# Recognition of a Halobacteriales restriction endonuclease by a minibinder

An arginine on one of the target's helices marks this site, offering a positive charge beside a patch of aromatic and aliphatic side chains. The target is a restriction endonuclease from Halobacteriales, possibly a single domain of it, and the binder has 63 residues.

Target sequence: MLVPSPVPPCAETLTERQRCELGRYFERHAENDACYRDPLLLALVVAGDKPAAEISATEFAFPEHPWTPHRGLIALCELFELSYRRIGQGTGNDWFIAPTDGRLDLLPSSEKADRNRAWHRRLGVVLGYPPEAIDFFIDTDGTERTRPRDLLKRGVFSPEELAYTRFVFYIHDDSINGYERAIETGRAVRARFTELAEMWHLPALAAIADDVFEEAKHTVTSSQ

Starting binder: VKEGEIDKAQFEIVIKKMPFKITPEQAKEYRDVMDAKGAMTVKEIADLFGIQSPRFLLLLNNL

Here is the predicted structure of the unmutated complex.
């Protein structure tokens, strides 16, 4: 999943403007838990760790662009030399970002009627998901994965281990081995956010990741 | 809540955290269905909302 970008961006240093604008973006998301994944995904794309991501253009993230928050997202992408493209219709803000237009040219049709198994496979490839995760998603229609909270009752994994799966931004296979791989990946990804927050001097990124982890632990252990 | 089911409390988390806007009228409609059923599976919620995006499905799978 986390594959270095083929374009070698300088993820270790940011210009002052880049740091300032990214910092404001993170701070706004730290104060609003809708679209909680967006700042984490953006950070991974900027760092070159993720080949593409789906980001929402929301008014809370870009309050300087009321009614047209996509202008804020576009400005942020241009500041980081990222390509961007909207696909989809209806209720979603289906903005995709990537280091190159070529990656985005692989995106599937924007037509809702075309969102079949092939559509989802193509999207998973563009977003850099492992082939086995894509296969599992398609085979289960994304609706039949055993959830971390249900798996907890089987006594194999701790709440902390299962909470790491929140940092795997795709539906993975739900075998014991599938969860073990997701936990391992999630540990690495969470550690990466701490590293990036220090490297960029943007502690809000680490705070967001910490909040996501703590919420995930709470969700896993919440029994009804 | 049985394995694989989402209850009202988790459903309210969906409404709060979903990456899509819905109208207050839509939200009321969806809440009424949830209230009548008491619990719903991930598939039932996806069908109710009419949303099949991987992003939405991941949210549901993480509840």
């Amino acid at each position: 999943m986390l594959v270095p970008s083929p374009v070698p961006p300088c993820a270790e240093t940011l210009t002052e403007r880049q740091r300032c604008e990214l910092g404001r973006y993170f701070e706004r998301h730290a104060e609003n838990d809708a679209c909680y994944r967006d700042p984490l995904l953006l950070a991974l794309v900027v760092a070159g760790d993720k080949p593409a991501a789906e980001i929402s253009a929301t008014e809370f993230a870009f309050p300087e662009h009321p009614w047209t928050p996509h202008r804020g997202l576009i400005a942020l992408c241009e500041l980081f030399e990222l390509s961007y493209r909207r696909i989809g219709q209806g209720t979603g803000n289906d903005w995709f970002i990537a280091p190159t237009d070529g990656r985005l040219d692989l995106l599937p049709s924007s037509e809702k009627a075309d969102r079949n198994r092939a559509w989802h496979r193509r999207l998973g490839v563009v977003l850099g998901y492992p082939p086995e995760a894509i296969d599992f998603f398609i085979d289960t229609d994304g609706t039949e994965r055993t959830r971390p909270r249900d798996l907890l009752k089987r006594g194999v994994f701790s709440p902390e281990e299962l909470a790491y799966t929140r940092f795997v931004f795709y539906i993975h296979d739900d075998s014991i081995n599938g969860y073990e791989r997701a936990i391992e990946t999630g540990r690495a990804v969470r550690a990466r956010f701490t590293e990036l927050a220090e490297m960029w001097h943007l502690p809000a990124l680490a705070a967001i990741a910490d909040d996501v982890f703590e919420e995930a632990k709470h969700t896993v252990t919440s029994s009804q | 809540v049985k394995e694989g089911e989402i209850d009202k409390a988790q459903f309210e988390i969906v409404i709060k955290k979903m990456p899509f806007k819905i109208t207050p009228e839509q939200a009321k409609e969806y809440r009424d269905v949830m209230d009548a059923k008491g619990a719903m599976t991930v598939k039932e919620i996806a069908d109710l909302f009419g949303i099949q995006s991987p992003r939405f499905l991941l949210l549901l799978n993480n509840l």

All structures and binding outcomes here are computational estimates, and none has been measured. Each step is compared with the template, the best design so far. Mutated residues belong to the binder, and their contact partners to the target.

## The N-terminal loop and the hydrophobic patch

The first step, I6F, replaces a loop isoleucine that only grazes target Arg147. The variant ranks far worse. It has no reliable modelled pose, and so light an original contact does not explain why.

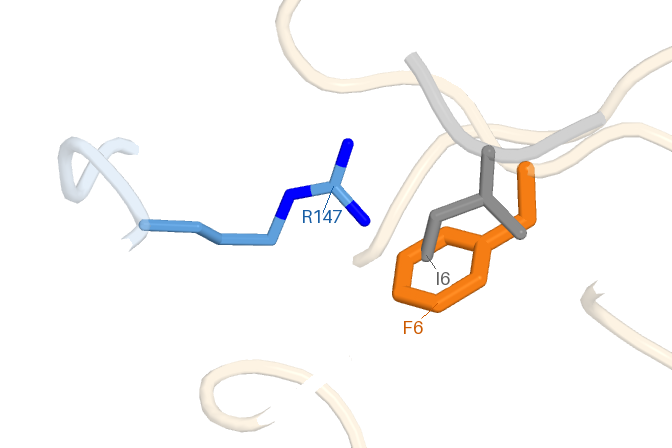
I6F beside target Arg147, with the old side chain gray, the new one orange and target residues blue. Here and below, any dashes link polar atoms that lie close in one sampled model; the text counts only contacts that most of the models share.

L57Q changes a leucine in the binder's fourth helix that rests on target Phe137 and Gly142. Predicted binding is much weaker, and the complex cannot be modelled with confidence. A polar amide probably suits this nonpolar surface poorly.

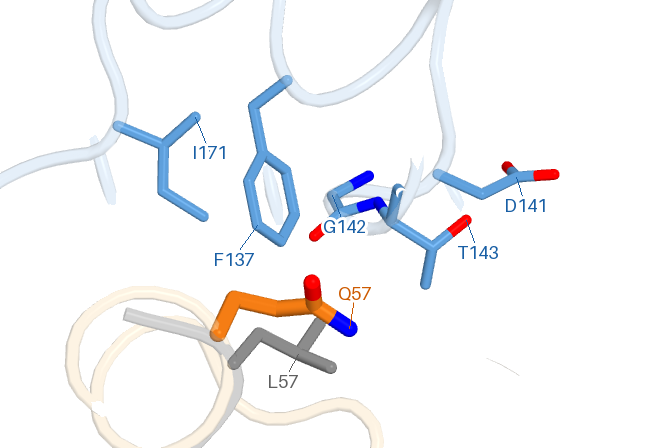
L57Q overlaid on the template's pose, near target Phe137, Gly142 and Ile171.

I6E returns to the isoleucine at the edge of target Arg147. This mutation is predicted to be strongly deleterious, again without a dependable pose. Since both an aromatic and an acidic replacement fare badly, Ile6 may support the binder's own structure.

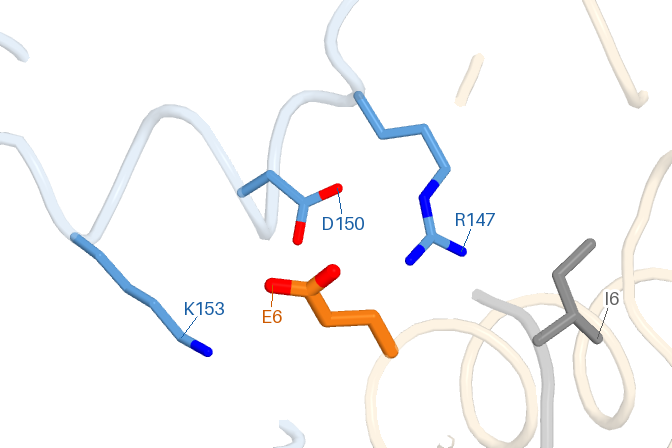
I6E overlaid on the template's pose, near target Arg147, Asp150 and Lys153.

## The charged rim and the end of helix 4

In E3P+K17L+V42I, the outgoing Glu3 lies against target Asp150 and pairs with Arg154, Lys17 forms salt bridges with Asp33 and Glu215, and Val42 packs against Thr143. The combination ranks worse. Ile42 extends to Arg147, but Pro3 and Leu17 keep only faint contacts. The lost charge pairs are a plausible cause, though no mutation is isolated.

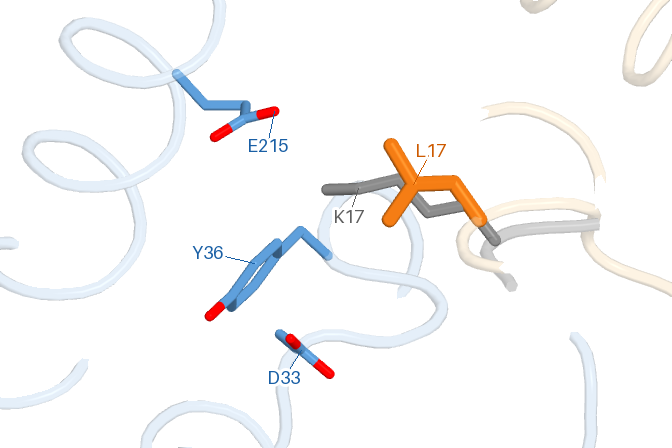
K17L with target Asp33, Tyr36 and Glu215.

Next comes K16R+N61H+N62D. Lys16 pairs with target Asp33, Asn61 hydrogen-bonds to Gly142 and Arg145 and touches Ile171, and Asn62 bonds to Arg145 and, through its backbone, Arg166. Predicted binding is stronger, and this becomes the template. Arg16 keeps its salt bridge, while His61 adds packing against Thr143. Asp62 gains a hydrogen bond to Tyr36 and salt bridges with Arg37 and Arg166. An acid between arginines is a likely benefit, but the mutations share the credit.

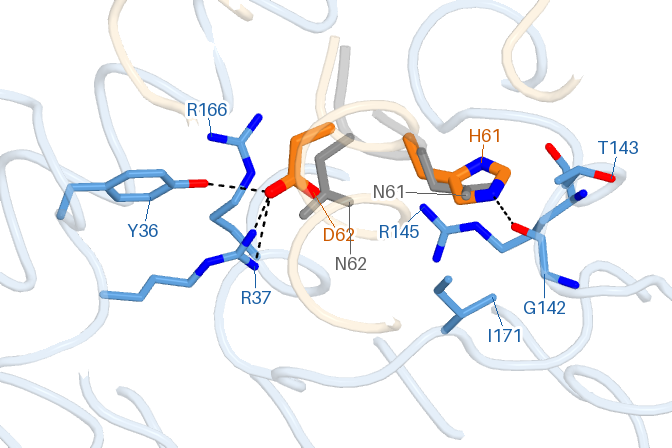
N61H and N62D among target Tyr36, Arg37, Thr143, Arg145, Arg166 and Ile171.

R16K+P54Y+D62N reverts the arginine paired with target Asp33 and the aspartate held by Tyr36, Arg37 and Arg166. It also replaces a proline lying on Leu123 and Phe137. The result ranks worse. Tyr54 reaches Tyr129, Tyr170 and Ile171, but Lys16 makes no lasting contact, and Asn62 retains only Arg166, without a salt bridge. Extra aromatic packing apparently fails to offset the lost charge pairs.

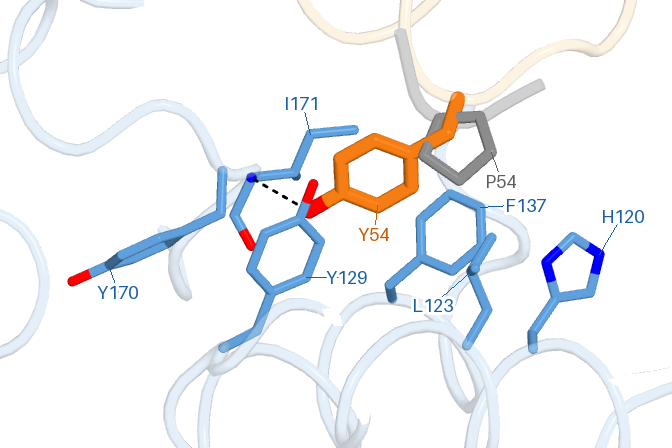
P54Y among target Leu123, Tyr129, Phe137, Tyr170 and Ile171.

E3D+Q52M+D62E alters the glutamate paired with target Arg154, a glutamine skimming His120, Phe137 and Asp141, and the same aspartate. Together they are predicted to be deleterious. Asp3 switches to Lys153, and Met52 meets Thr143. Glu62 preserves the salt bridges but loses Tyr36, so side-chain length may matter as well as charge, although the other mutations could be responsible.

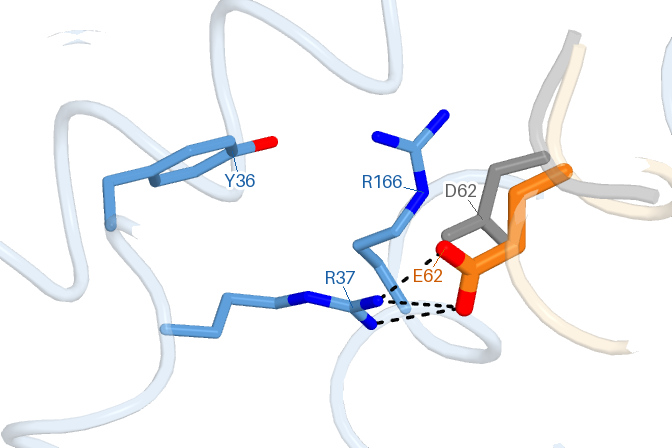
D62E with target Tyr36, Arg37 and Arg166.

## The loop after helix 1, and helix 3

F20P+V42L replaces a phenylalanine that brushes target Trp67 and Thr91 and the valine on Thr143. The pair ranks better and is carried forward. Pro20 lightly touches Thr58, and Leu42 settles against Arg147. Binder Pro19 now packs against target Cys35, and binder Lys21 pairs with Asp94. Proline may shape the loop so that its neighbours engage, though Leu42 could also contribute.

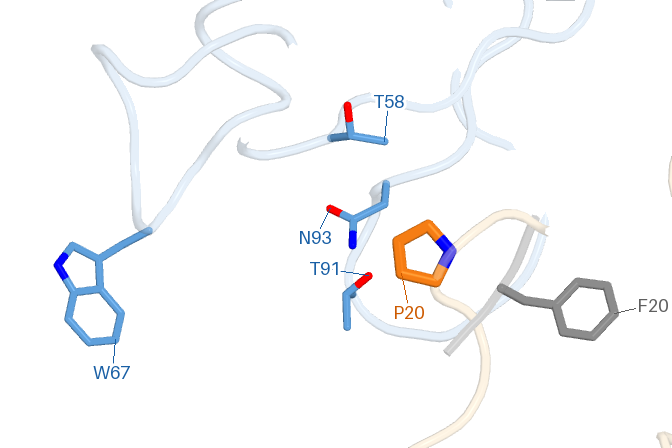
F20P near target Thr58, Trp67, Thr91 and Asn93.

## The contact face of helix 4

L57I+L58I changes the leucine on target Phe137 and Gly142 and its neighbour on Arg37, Phe169, Tyr170 and Ile171. Predicted binding is far weaker. Ile57 keeps its partners, but Ile58 loses Arg37 and Phe169, and binder contacts with Asp33 and Cys35 also disappear. Branching next to the backbone probably fits this surface, and the helix, less well.

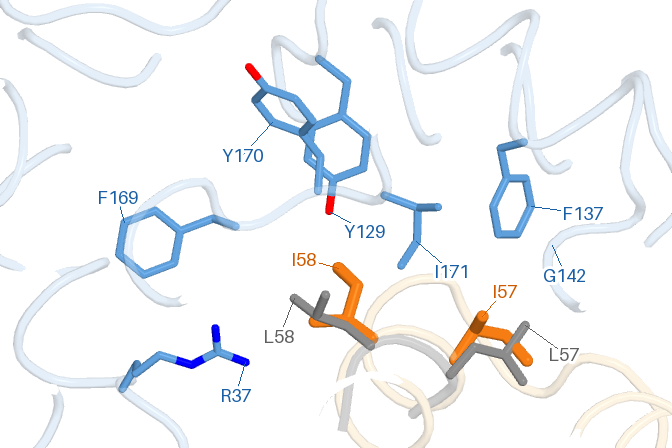
L57I and L58I against target Arg37, Phe137, Gly142, Phe169, Tyr170 and Ile171.

In G4N+R55A, the glycine's backbone bonds to target Asp150, while the arginine pairs with Asp38, Glu54 and Asp94 and bonds to Ser56. This variant ranks worse. Asn4 loses the backbone bond, and Ala55 retains only packing and a backbone bond with Glu54. Leaving the acidic cluster without a counter-charge is a likely cost, inseparable here from that of replacing glycine.

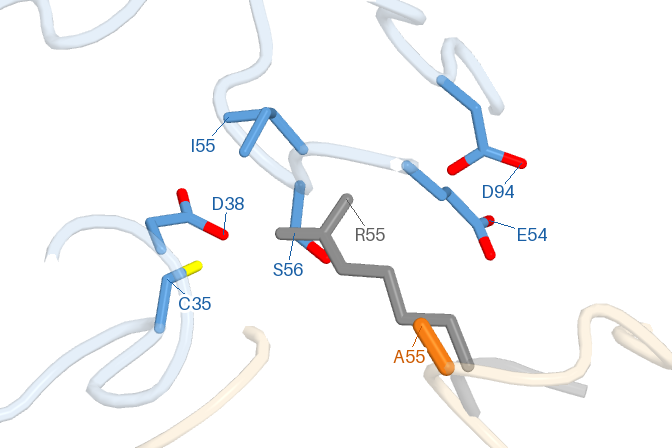
R55A facing target Asp38, Glu54, Ser56 and Asp94.

L63D changes the terminal leucine, whose backbone bonds to target Arg149. It is predicted to be highly deleterious, and no trustworthy pose emerges. Aspartate could make the same backbone bond, so that contact does not explain the result.

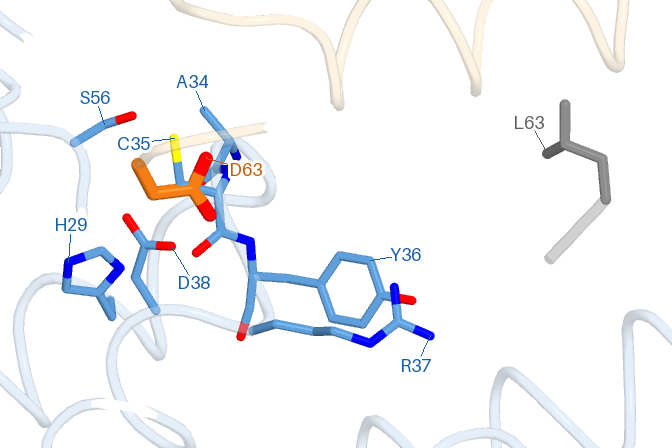
L63D overlaid on the template's pose, near target Tyr36, Arg37 and Asp38.

## Helix 1 and the flanks of helix 4

K17R+L59Q replaces a lysine that touches target Asp33 and Tyr36, bonds backbone to backbone with Cys35 and pairs with Glu215, along with a leucine that grazes Arg37. The step is predicted to be neutral, and the template stays. Arg17 pairs with Asp33 and Glu215 but sits near the like charge of Arg166, without the Cys35 bond. Gln59 makes no persistent contact. Gains and losses may cancel.

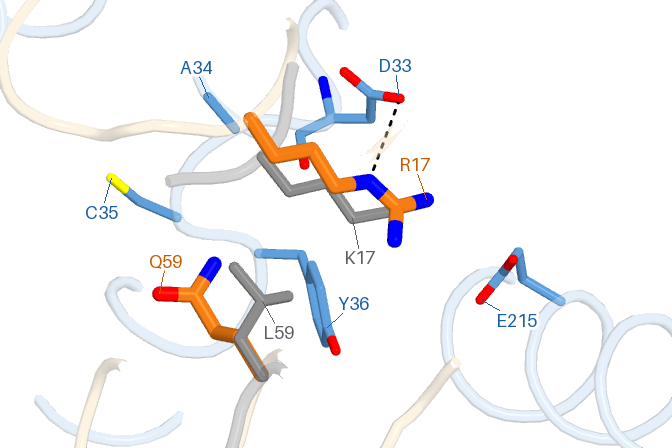
K17R and L59Q, with target Asp33, Cys35, Tyr36 and Glu215.

H61N reverts the histidine that bonds to the backbone of target Gly142 and packs against Thr143, Arg145 and Ile171. The reversion ranks far worse. Asn61 keeps Gly142 and Ile171 but loses the others, and more distant binder contacts with Asp33, Cys35 and Asp94 lapse. This single mutation shows that His61 matters in this template, probably because its ring supplies both packing and a hydrogen bond.

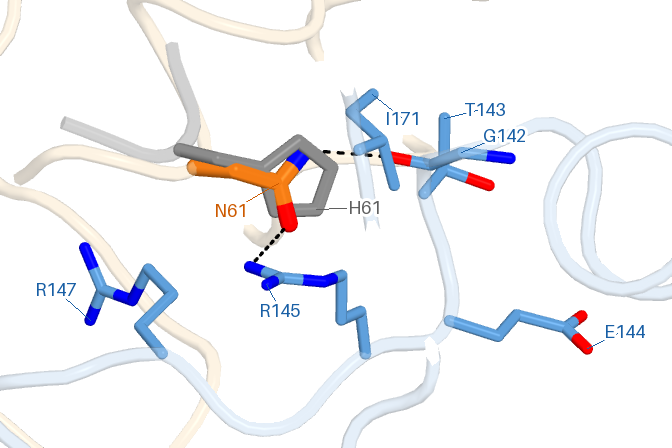
H61N beside target Gly142, Thr143, Arg145 and Ile171.

Q52H changes a loop glutamine in glancing contact with target His120 and Phe137. It is predicted to be beneficial and joins the template. His52 touches the same residues just as lightly, while binder Leu57 gains packing against Thr143. Direct contacts do not explain the gain, which may reflect a subtle repositioning of helix 4.

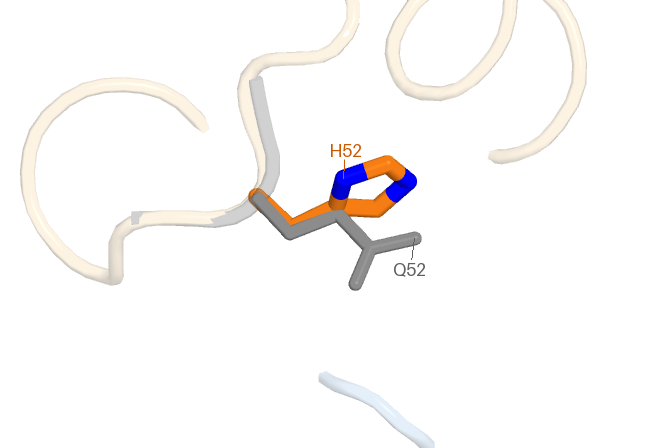
Q52H, with no target residue close enough to be drawn.

D7E+R16I+D62A alters an aspartate with no regular partner, the arginine paired with target Asp33, and the aspartate held by Tyr36, Arg37 and Arg166. Predicted binding is much weaker, with no confidently modelled complex. Removing charged anchors from separate helices is the likeliest cause, though their shares are unknown.

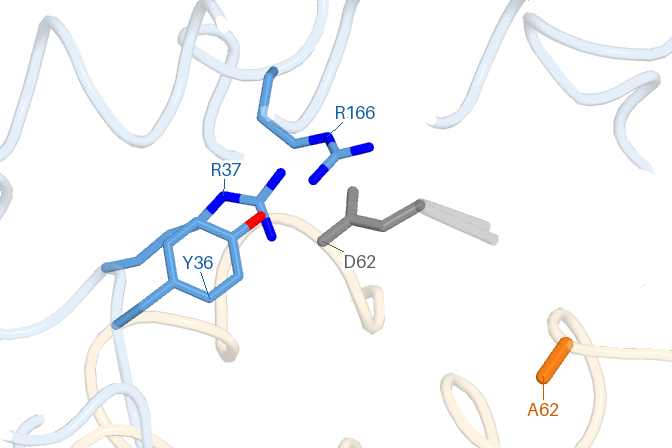
D62A overlaid on the template's pose, with target Tyr36, Arg37 and Arg166.

I22W+L59Y enlarges an isoleucine at the fringe of target Thr91 and a leucine just touching Tyr36 and Arg37. The design ranks far worse. Trp22 finds no stable partner. Tyr59 packs against Cys35 and Tyr36, while binder Lys17 and Pro19 lose their contacts with Cys35. Tyrosine may crowd them out, or tryptophan may disturb the binder's fold.

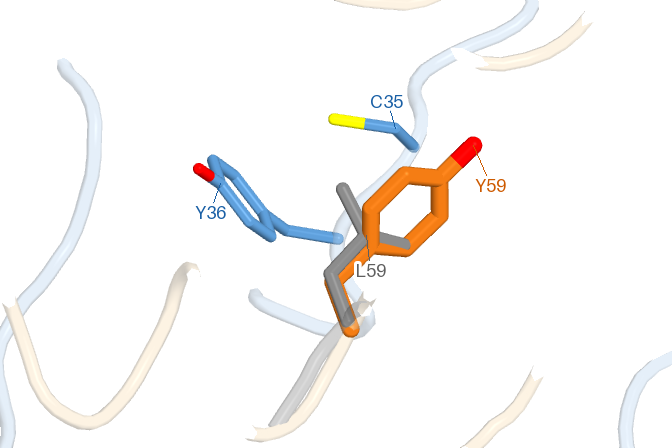
L59Y against target Cys35 and Tyr36.

## The assembled interface

The best design carries K16R+F20P+V42L+Q52H+N61H+N62D. It ranks far better than the starting binder, and its interface is predicted with confidence.

Final binder: VKEGEIDKAQFEIVIRKMPPKITPEQAKEYRDVMDAKGAMTLKEIADLFGIHSPRFLLLLHDL

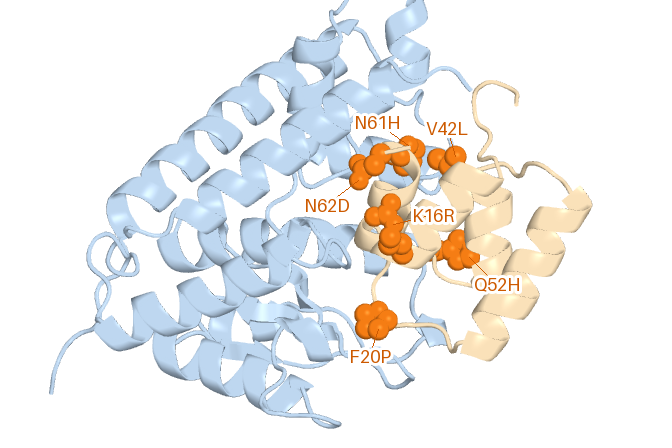
The final complex, with the target pale blue, the binder pale orange and side chains that differ from the start as orange spheres.

The predictions favor an interface carried by binder helix 4. Leucines at 57 and 58 cover target Phe137 and Phe169 to Ile171, and histidine at 61 packs and hydrogen-bonds along the Gly142 to Arg145 loop. Charges flank this core: Arg55 faces target Asp38, Glu54 and Asp94, and Asp62 faces Arg37 and Arg166. The support for those charges comes from combined mutations.

At the rim, the predictions favor basic side chains at binder positions 16 and 17 for target Asp33 and Glu215, Pro20 together with Leu42, and histidine at 52. They argue for keeping Ile6 and Leu63, although contacts do not show why. They disfavor glutamine at 57, paired isoleucines at 57 and 58, asparagine at 61, removal of the charged anchors, and bulky aromatics placed together at 22 and 59.